Mutating a minibinder against a Salinibacillus DUF4363 family protein

The target is a DUF4363 family protein from Salinibacillus, possibly one domain of it: MGKPFIPIILILSILTGCSAMEETKDKFNENLDQVEMSSKVSDWQQAKKQIKKIKKQYDKHLWKMQLLGEDKMYNNIELSIDQLKAAVKSQNKSEITKQIETIKYYLSVVFG

The starting binder has 74 residues and three helices: SLSPQQTKEALWETAEQIEAANEDESIDFDDALSAIERMLEAMPGVDPQLLSSIRLLKRNARLGIRRHRRARAA

A model of the two together, with the target as the first chain:
């Protein structure tokens, strides 16, 4: 019952225009905004916690991002998350903003 | 026919449903992806990129999804 039913539901979802993908992109962007807000007020423990959440979110969705294209934008996201982590450890606010903007750009390419 | 954006949305939704079903061990990823592939091959006007992406998902399921799924659970 489940196997043939799943393909039918997926086709119907396309026709209805549901956007689970846009919801995922929006959650990434919200979490990135939280890192920037915490960094602006120098709450570095919170910023580190929020980056850990973003890394978990990225790891959860990585295989699905690979499905959307072979253009390696997901590799660029991974690199930029690591660079954001390093910028938070060095408390470099301008580099944090730069990496957040970079990650948001790559997400916009992956998710369209 | 599907736009490129609609294709991405369909692939993402497909992958999310397979991920949820696989977490409860109720569906075989390879069987589910093959059923989707056969259905799309039978539809008139299907974007060839959608078929290519499903085939890529089957490859990734064999090589990477099981690792990423288990890493998420830890």
């Amino acid at each position: 019952m489940g196997k043939p039913f799943i393909p039918i539901i997926l086709i119907l979802s396309i026709l209805t225009g549901c956007s689970a993908m846009e919801e995922t992109k929006d959650k990434f962007n919200e979490n990135l905004d939280q890192v920037e807000m915490s960094s602006k007020v120098s709450d570095w423990q919170q910023a580190k916690k929020q980056i850990k959440k973003i890394k978990k979110q990225y790891d959860k969705h990585l295989w699905k991002m690979q499905l959307l294209g072979e253009d390696k934008m997901y590799n660029n996201i991974e690199l930029s998350i690591d660079q954001l982590k390093a910028a938070v450890k060095s408390q470099n606010k301008s580099e944090i903003t730069k990496q957040i903007e970079t990650i948001k750009y790559y997400l916009s390419v992956v998710f369209g | 026919s599907l736009s490129p954006q609609q294709t991405k949305e369909a692939l993402w939704e497909t992958a999310e449903q397979i991920e949820a079903a696989n977490e409860d061990e109720s569906i075989d990823f390879d069987d589910a992806l093959s059923a989707i592939e056969r259905m799309l091959e039978a539809m008139p006007g299907v974007d060839p990129q959608l078929l290519s992406s499903i085939r890529l998902l089957k490859r990734n399921a064999r090589l990477g999804i099981r690792r990423h799924r288990r890493a998420r659970a830890a």

The site brings together the target's largely hydrophobic N-terminal stretch, running to about Thr24, a helical segment from Lys60 to Leu68, and the C-terminal Val109 to Gly112. The binder lays its first helix across this surface, with further contacts from the other two. All the structures and effects on binding described here are computed predictions, not laboratory measurements.

The first mutant is W12Y + I27E + I36A. The binder's Trp12 sits among target Ala20, Met21, Thr24, His61, Lys64, Met65, Leu68 and Phe111, while in helix 2 Ile27 touches target Lys3 and Ile36 touches target Leu10. Introducing these mutations lowers the predicted affinity. The pose shifts, Tyr12 stays in the pocket and hydrogen bonds to target His61, Glu27 loses hold, and Ala36 meets target Ile11. All three trim hydrophobic surface, so any could be responsible.

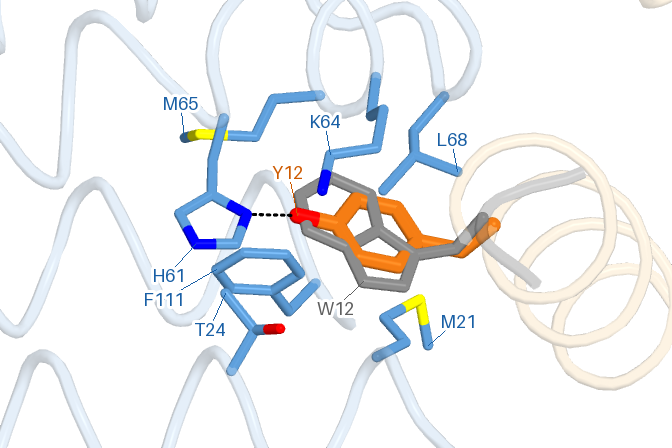
W12Y amid target Met21, His61, Lys64 and Phe111, with the old side chain in gray, the new one in orange and target residues in blue. The close-ups each come from a single predicted structure, whose polar contacts are dashed; the text goes by what most predictions agree on, which may be fewer bonds.

Next comes E9P + E19F + L56P. The binder's Glu9 grazes target Cys18, Ser19 and Met21, and Leu56 grazes target Gln66. Its Glu19 rests against target Trp63, hydrogen bonds to it, and forms a salt bridge with target Lys64. Predicted binding is weaker than that of the current lead, still the starting design, and the mutant cannot be placed reliably. Two prolines within helices and the loss of a charge pair are all plausible causes.

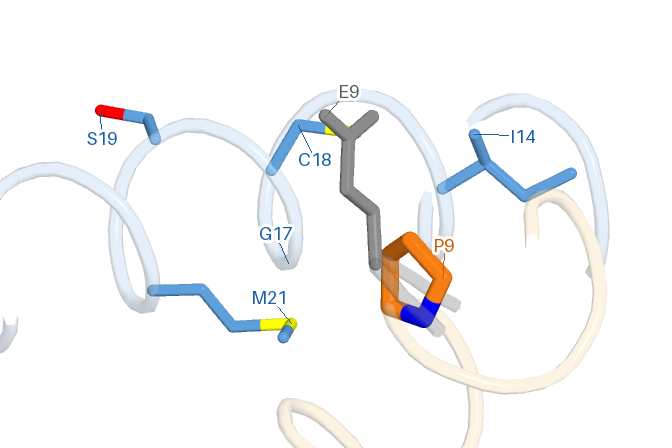
E9P beside target Ile14, Gly17, Cys18, Ser19 and Met21.

I65V shortens a helix 3 residue that touches target Trp63. It yields a binder predicted to grip about as firmly as the current lead, which stays in place. Val65 makes no lasting contact, but the binder's Phe29 now reaches that tryptophan and may compensate.

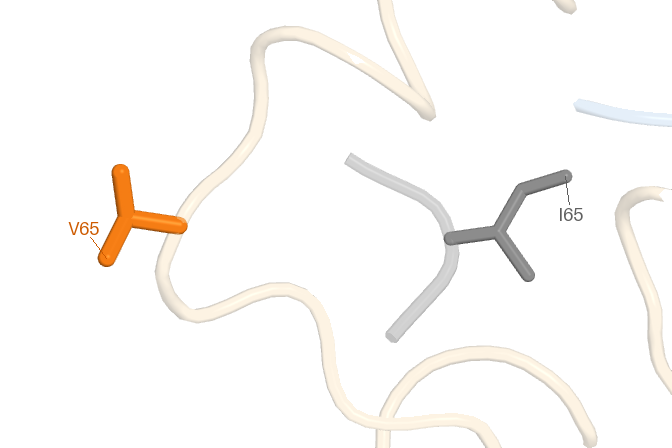
I65V, with the old binder overlaid on the new pose and no target residue near enough to draw.

E9V replaces the helix 1 glutamate that only brushes target Cys18, Ser19 and Met21. This mutant is predicted to bind more tightly and becomes the current lead. In a shifted pose Val9 contacts target Ser13, the binder's Glu19 settles against target Lys64, and its Phe29 meets target Trp63. Probably a small hydrophobic side chain suits this uncharged patch better than a carboxylate with no partner.

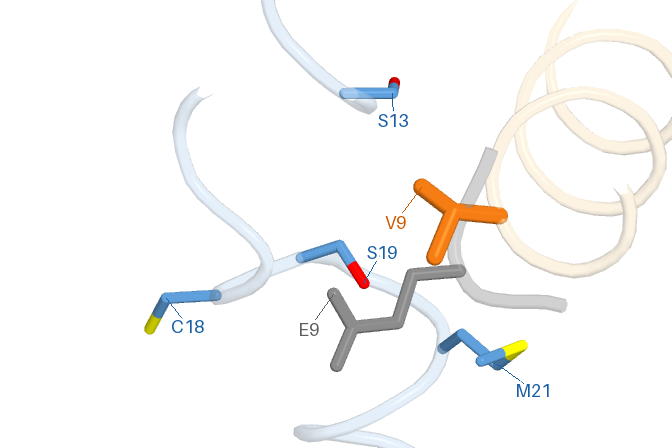
E9V with target Ser13, Cys18, Ser19 and Met21.

K8W + Q17F + I18T alters helix 1 throughout. The binder's Lys8 lies along target Met21 and Leu68, pairs with target Glu70, and hydrogen bonds to the backbone of target Val109 and Val110. Its Gln17 touches target Ile9, and Ile18 touches target Trp63. Placed in the current lead, these mutations shift predicted binding sharply for the worse, and no dependable pose emerges. Tryptophan cannot reproduce the lysine's polar network, which makes it a suspect, though the other two may contribute.

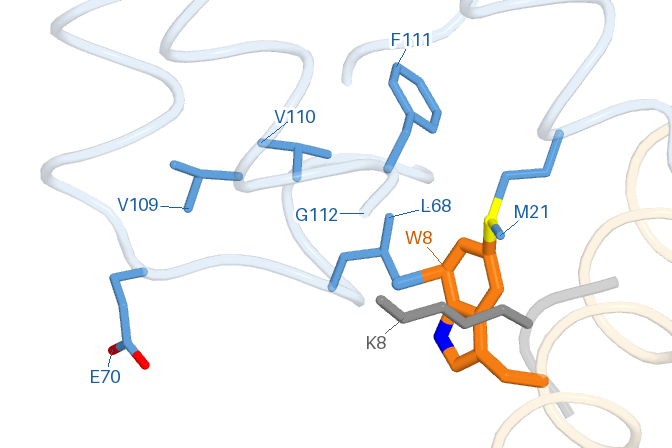
K8W near target Met21, Leu68, Glu70 and Val109 to Gly112.

K8E reverses the charge of that same lysine, with its bonds to target Glu70, Val109 and Val110. As a variant of the current lead, it is a far weaker binder in the prediction. Glu8 still touches target Leu68 and finds a salt bridge with target Lys72, but the pose moves and the backbone hydrogen bonds go, as does the one from binder Gln5 to target Phe111. The carbonyls at the end of the target's last helix probably need a positively charged donor, and a salt bridge elsewhere is no substitute.

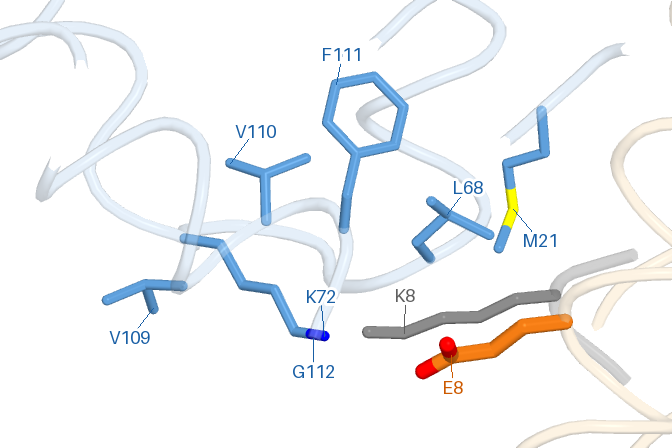
K8E with target Met21, Leu68, Lys72 and Val109 to Gly112.

W12F + E16Y + R70N changes the binder's pocket tryptophan, a glutamate paired with target Lys64, and a helix 3 arginine with no stable contact. Introducing them decreases the computed affinity. Phe12 keeps most of the pocket but misses target His61, Tyr16 lies against target Ala20 and Lys64 without a salt bridge, and Asn70 stays clear. The pose shifts and binder Lys8 loses its backbone hydrogen bonds, so the damage may be partly indirect.

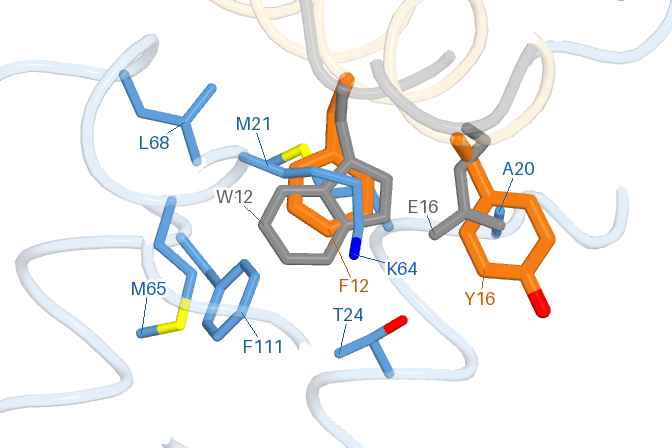
W12F and E16Y among target Ala20, Met21, Thr24, Lys64, Met65, Leu68 and Phe111.

W12Y now appears alone, replacing the indole that sits between target Met21, His61, Met65 and their neighbors. Its predicted binding is weaker than the current lead's. Tyr12 keeps nearly the same surroundings and hydrogen bonds to target His61, yet that is not enough. The larger ring system probably fills the pocket better, which also fits the phenylalanine mutant.

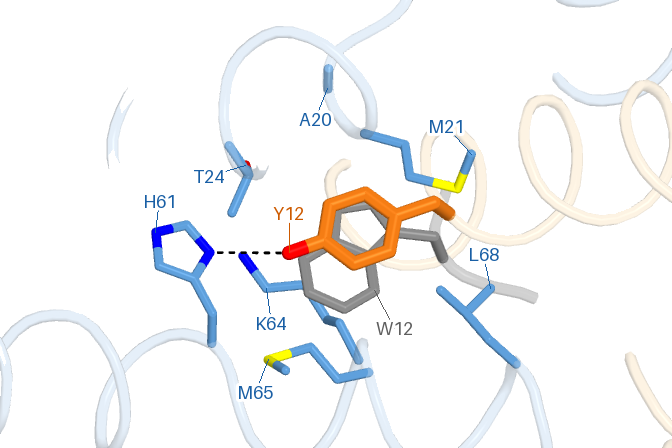
W12Y with target Ala20, Met21, Thr24, His61, Lys64, Met65 and Leu68.

In E19D + I36T + H68L, the binder's Glu19 starts out bound to target Trp63 and Lys64, Ile36 touches target Leu67, and His68 has no regular partner. The combination yields a binder expected to grip less firmly. In the shifted pose Asp19 keeps the salt bridge but loses the hydrogen bond to the tryptophan, Thr36 only skims target Ile8, and Leu68 of the binder makes no contact. Aspartate may be too short to serve both partners, although the loss at position 36 could matter as much.

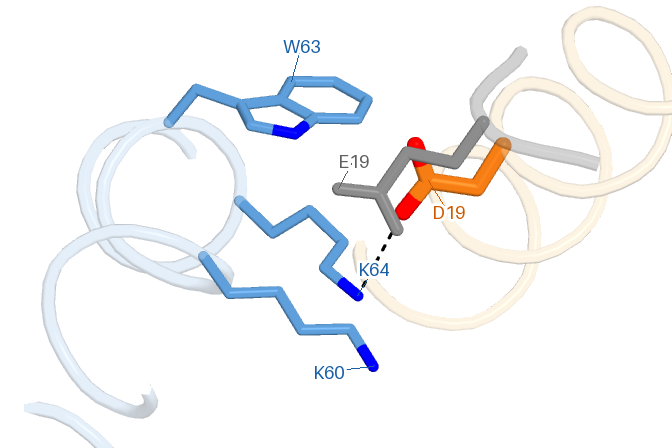
E19D facing target Lys60, Trp63 and Lys64.

L2G removes a side chain in the binder's N-terminal loop that rests on target Ile14. The mutant is modelled as binding more loosely. Gly2 offers no lasting contact and the pose shifts, suggesting that the leucine helps hold this edge of the interface.

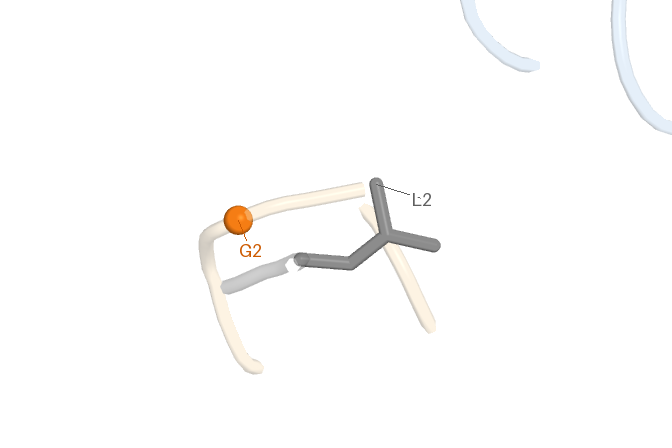
L2G, with the old binder superposed on the new pose and no target residue within drawing range.

E19Q keeps the length but removes the charge of the glutamate that engages target Trp63 and Lys64. Placed in the current lead, it shifts predicted binding unfavorably. The pose moves, and Gln19 lies against target Lys60 and Trp63 and hydrogen bonds to Lys64. Both the salt bridge and the hydrogen bond to the tryptophan are gone, so the carboxylate itself seems to matter.

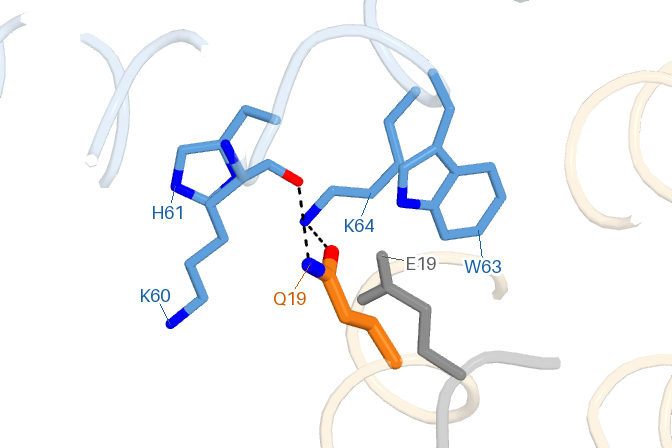
E19Q with target Lys60, His61, Trp63 and Lys64.

E19N takes both charge and length from that partner of target Trp63 and Lys64. This variant is predicted to be a weaker binder than the current lead. Asn19 merely touches the tryptophan, in an altered pose. Taken together, the aspartate, glutamine and asparagine mutants suggest that the position needs reach as well as negative charge.

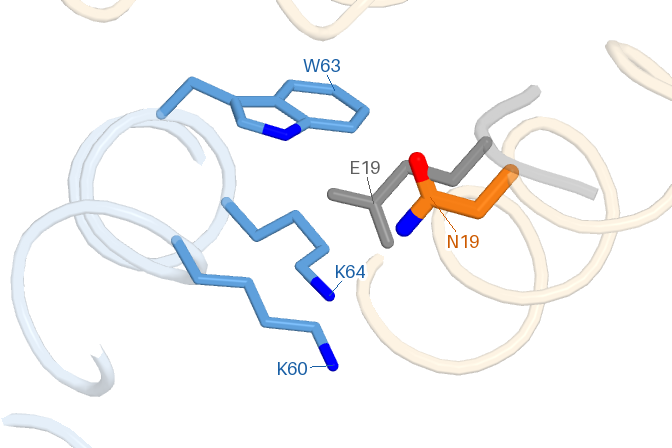
E19N beside target Lys60, Trp63 and Lys64.

K8I + E19L + R67K changes the binder's lysine at target Glu70, Val109 and Val110, its glutamate at target Trp63 and Lys64, and an arginine with no consistent contact. Introducing them greatly decreases the predicted affinity, and the complex cannot be modelled with confidence. Aliphatic side chains supply none of the polar bonds at positions 8 and 19, which is the likeliest explanation given the single mutants there.

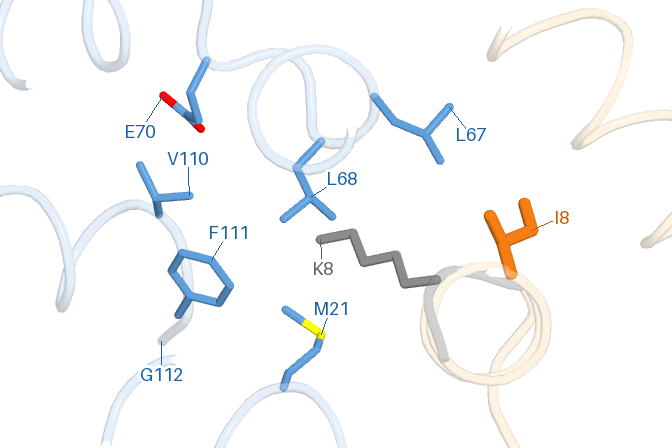
K8I near target Met21, Leu67, Leu68, Glu70 and Val110 to Gly112.

E16K reverses the binder's other charge paired with target Lys64. Binding is computed to be weaker than for the current lead. Lys16 touches target Ala20 instead, the pose shifts, and binder Glu19 no longer lies snugly against the target lysine. Losing the salt bridge probably explains this, perhaps with added repulsion between the lysines.

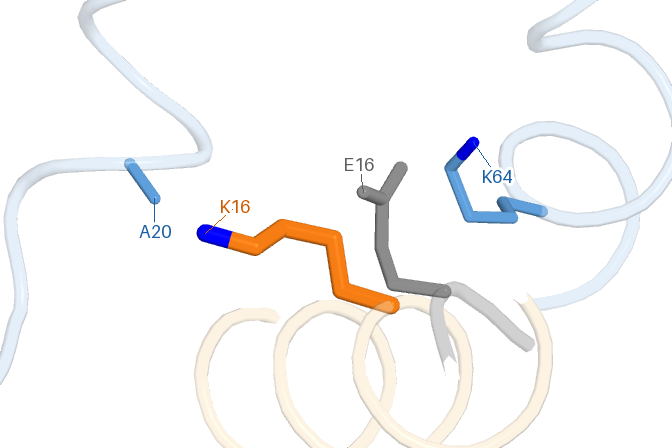
E16K with target Ala20 and Lys64.

In S26L + M43A + S52R, the binder's serines, in helices 2 and 3, have no stable target contact, while Met43 in a loop touches target Leu10. The result is a binder predicted to grip far more firmly, and it becomes the current lead. None of the new side chains holds the target. Instead the pose shifts and helix 3 engages differently: binder Ser53 contacts target Leu67 and hydrogen bonds to its backbone, and binder Leu56 meets target Gln66. The effect seems indirect and cannot be assigned to one mutation. Similar helix 3 contacts appeared with E19D + I36T + H68L, so they do not guarantee a gain.

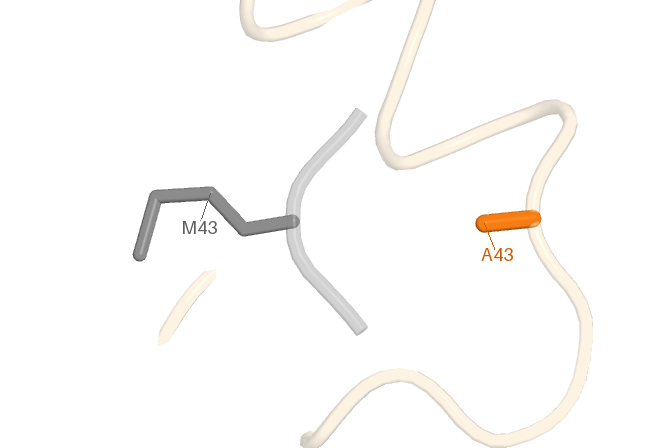
M43A, with the old binder overlaid on the new pose and no target residue close enough to show.

E16V + D31A + L56I alters the binder's salt bridge to target Lys64, an aspartate that grazes target Lys3, and the leucine against target Gln66 and Leu67. This mutant is predicted to bind much more loosely. Val16 touches the target's Lys64 without pairing with it, Ala31 and Ile56 make no lasting contact, and binder Ser53 lets go of target Leu67. Both the lost charge pair and the loosened helix 3 could contribute.

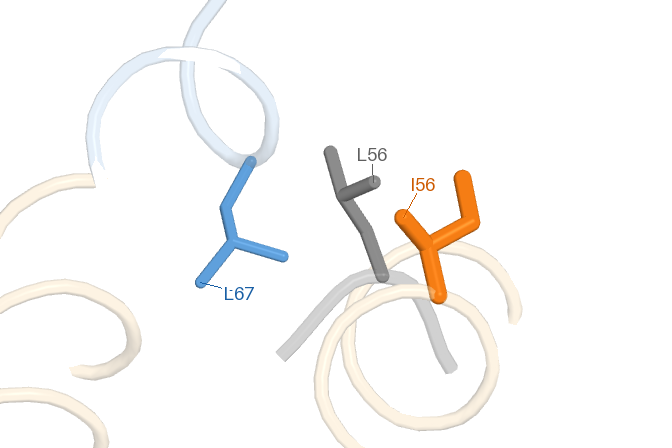
L56I near target Leu67, with the old binder superposed on the new pose.

Q5M + E19W + L56N replaces the binder's Gln5, which hydrogen bonds to the backbone of target Phe111, along with Glu19 at target Trp63 and Lys64 and Leu56 at target Gln66 and Leu67. In the current lead these mutations shift predicted binding strongly for the worse, leaving no trustworthy pose. Each changes the chemistry of an existing contact, and the earlier mutants make position 19 a likely contributor.

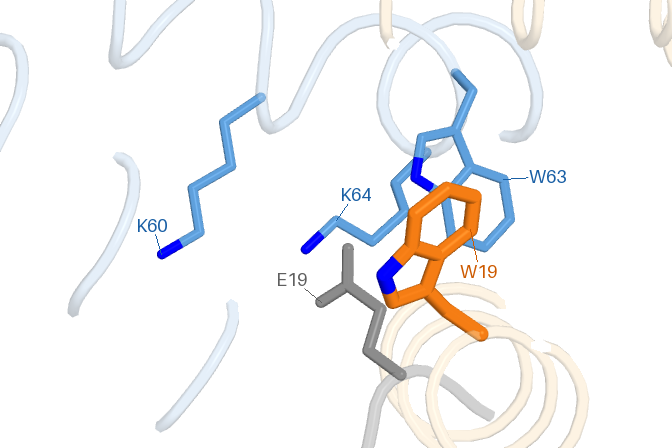
E19W with target Lys60, Trp63 and Lys64.

N60D puts a charge on a helix 3 asparagine that lies against target Trp63. The variant is predicted to be a far weaker binder than the current lead. Asp60 still touches the tryptophan, though binder Leu57 no longer does. That small change hardly accounts for so large a drop, but partly burying a carboxylate beside the ring may be costly.

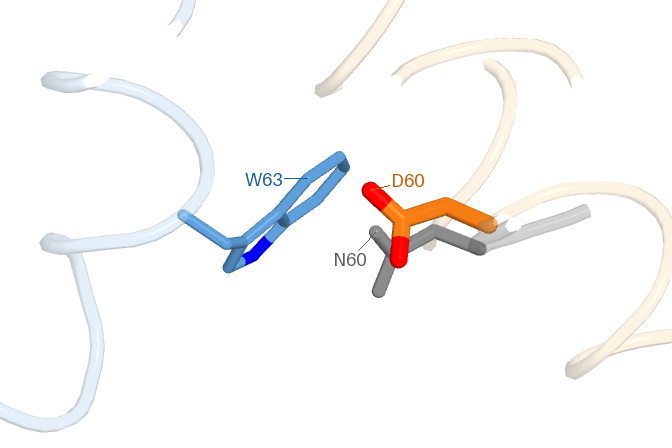
N60D beside target Trp63.

L56I, on its own, changes the branching of the leucine that contacts target Gln66 and Leu67. Introducing it leaves the predicted affinity about unchanged, and the current lead is kept. Ile56 retains both contacts and adds target Trp63. The drop with E16V + D31A + L56I therefore probably came from the other mutations or from the combination.

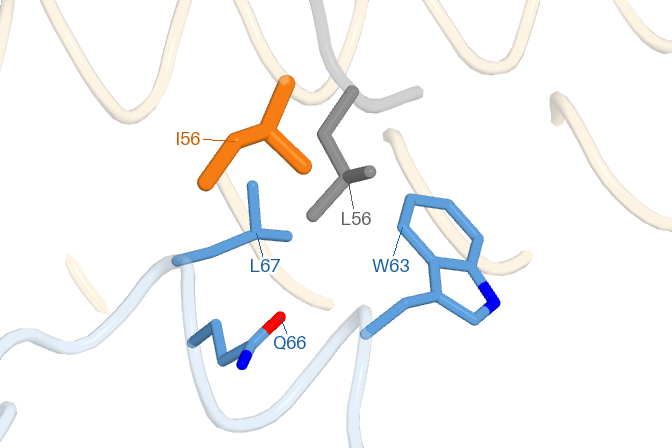
L56I with target Trp63, Gln66 and Leu67.

The best design overall carries E9V + S26L + M43A + S52R. It is predicted to bind far better than the starting design, with a confidently modelled interface.

Its sequence is: SLSPQQTKVALWETAEQIEAANEDELIDFDDALSAIERMLEAAPGVDPQLLRSIRLLKRNARLGIRRHRRARAA

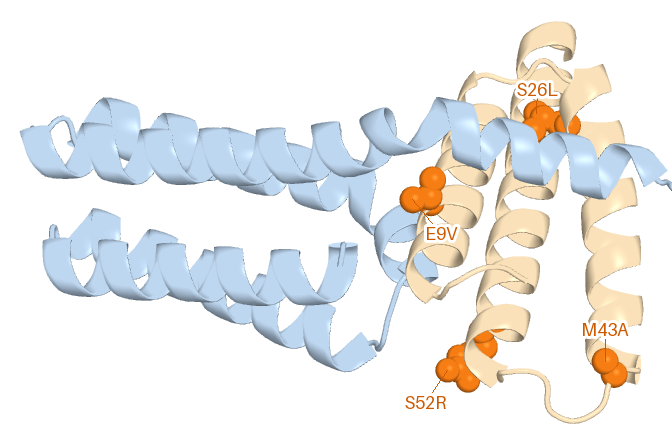
The final complex, with the target in pale blue, the binder in pale orange and the side chains that differ from the start as orange spheres.

The predictions favor a binder whose first helix sets a large aromatic between charged anchors. Position 12 does best as tryptophan, in the pocket formed by target Met21, Thr24, Lys64, Met65, Leu68 and Phe111. Position 8 calls for lysine, donating hydrogen bonds to the backbone of target Val109 and Val110. Glutamates at 16 and 19 pair with target Lys64, the latter also hydrogen bonding to target Trp63. Around these, the models prefer valine to glutamate at 9, and keep leucine at 2 against target Ile14.

Helix 3 is favored with uncharged side chains toward target Trp63, Gln66 and Leu67: Ser53, leucine or isoleucine at 56, Leu57 and Asn60. The trio Leu26, Ala43 and Arg52 is best kept together, since its members were never tested apart. The predictions argue against reversing the charge at 8 or 16, neutralizing or shortening Glu19, shrinking Trp12, stripping the side chain at 2, or placing an acid at 60.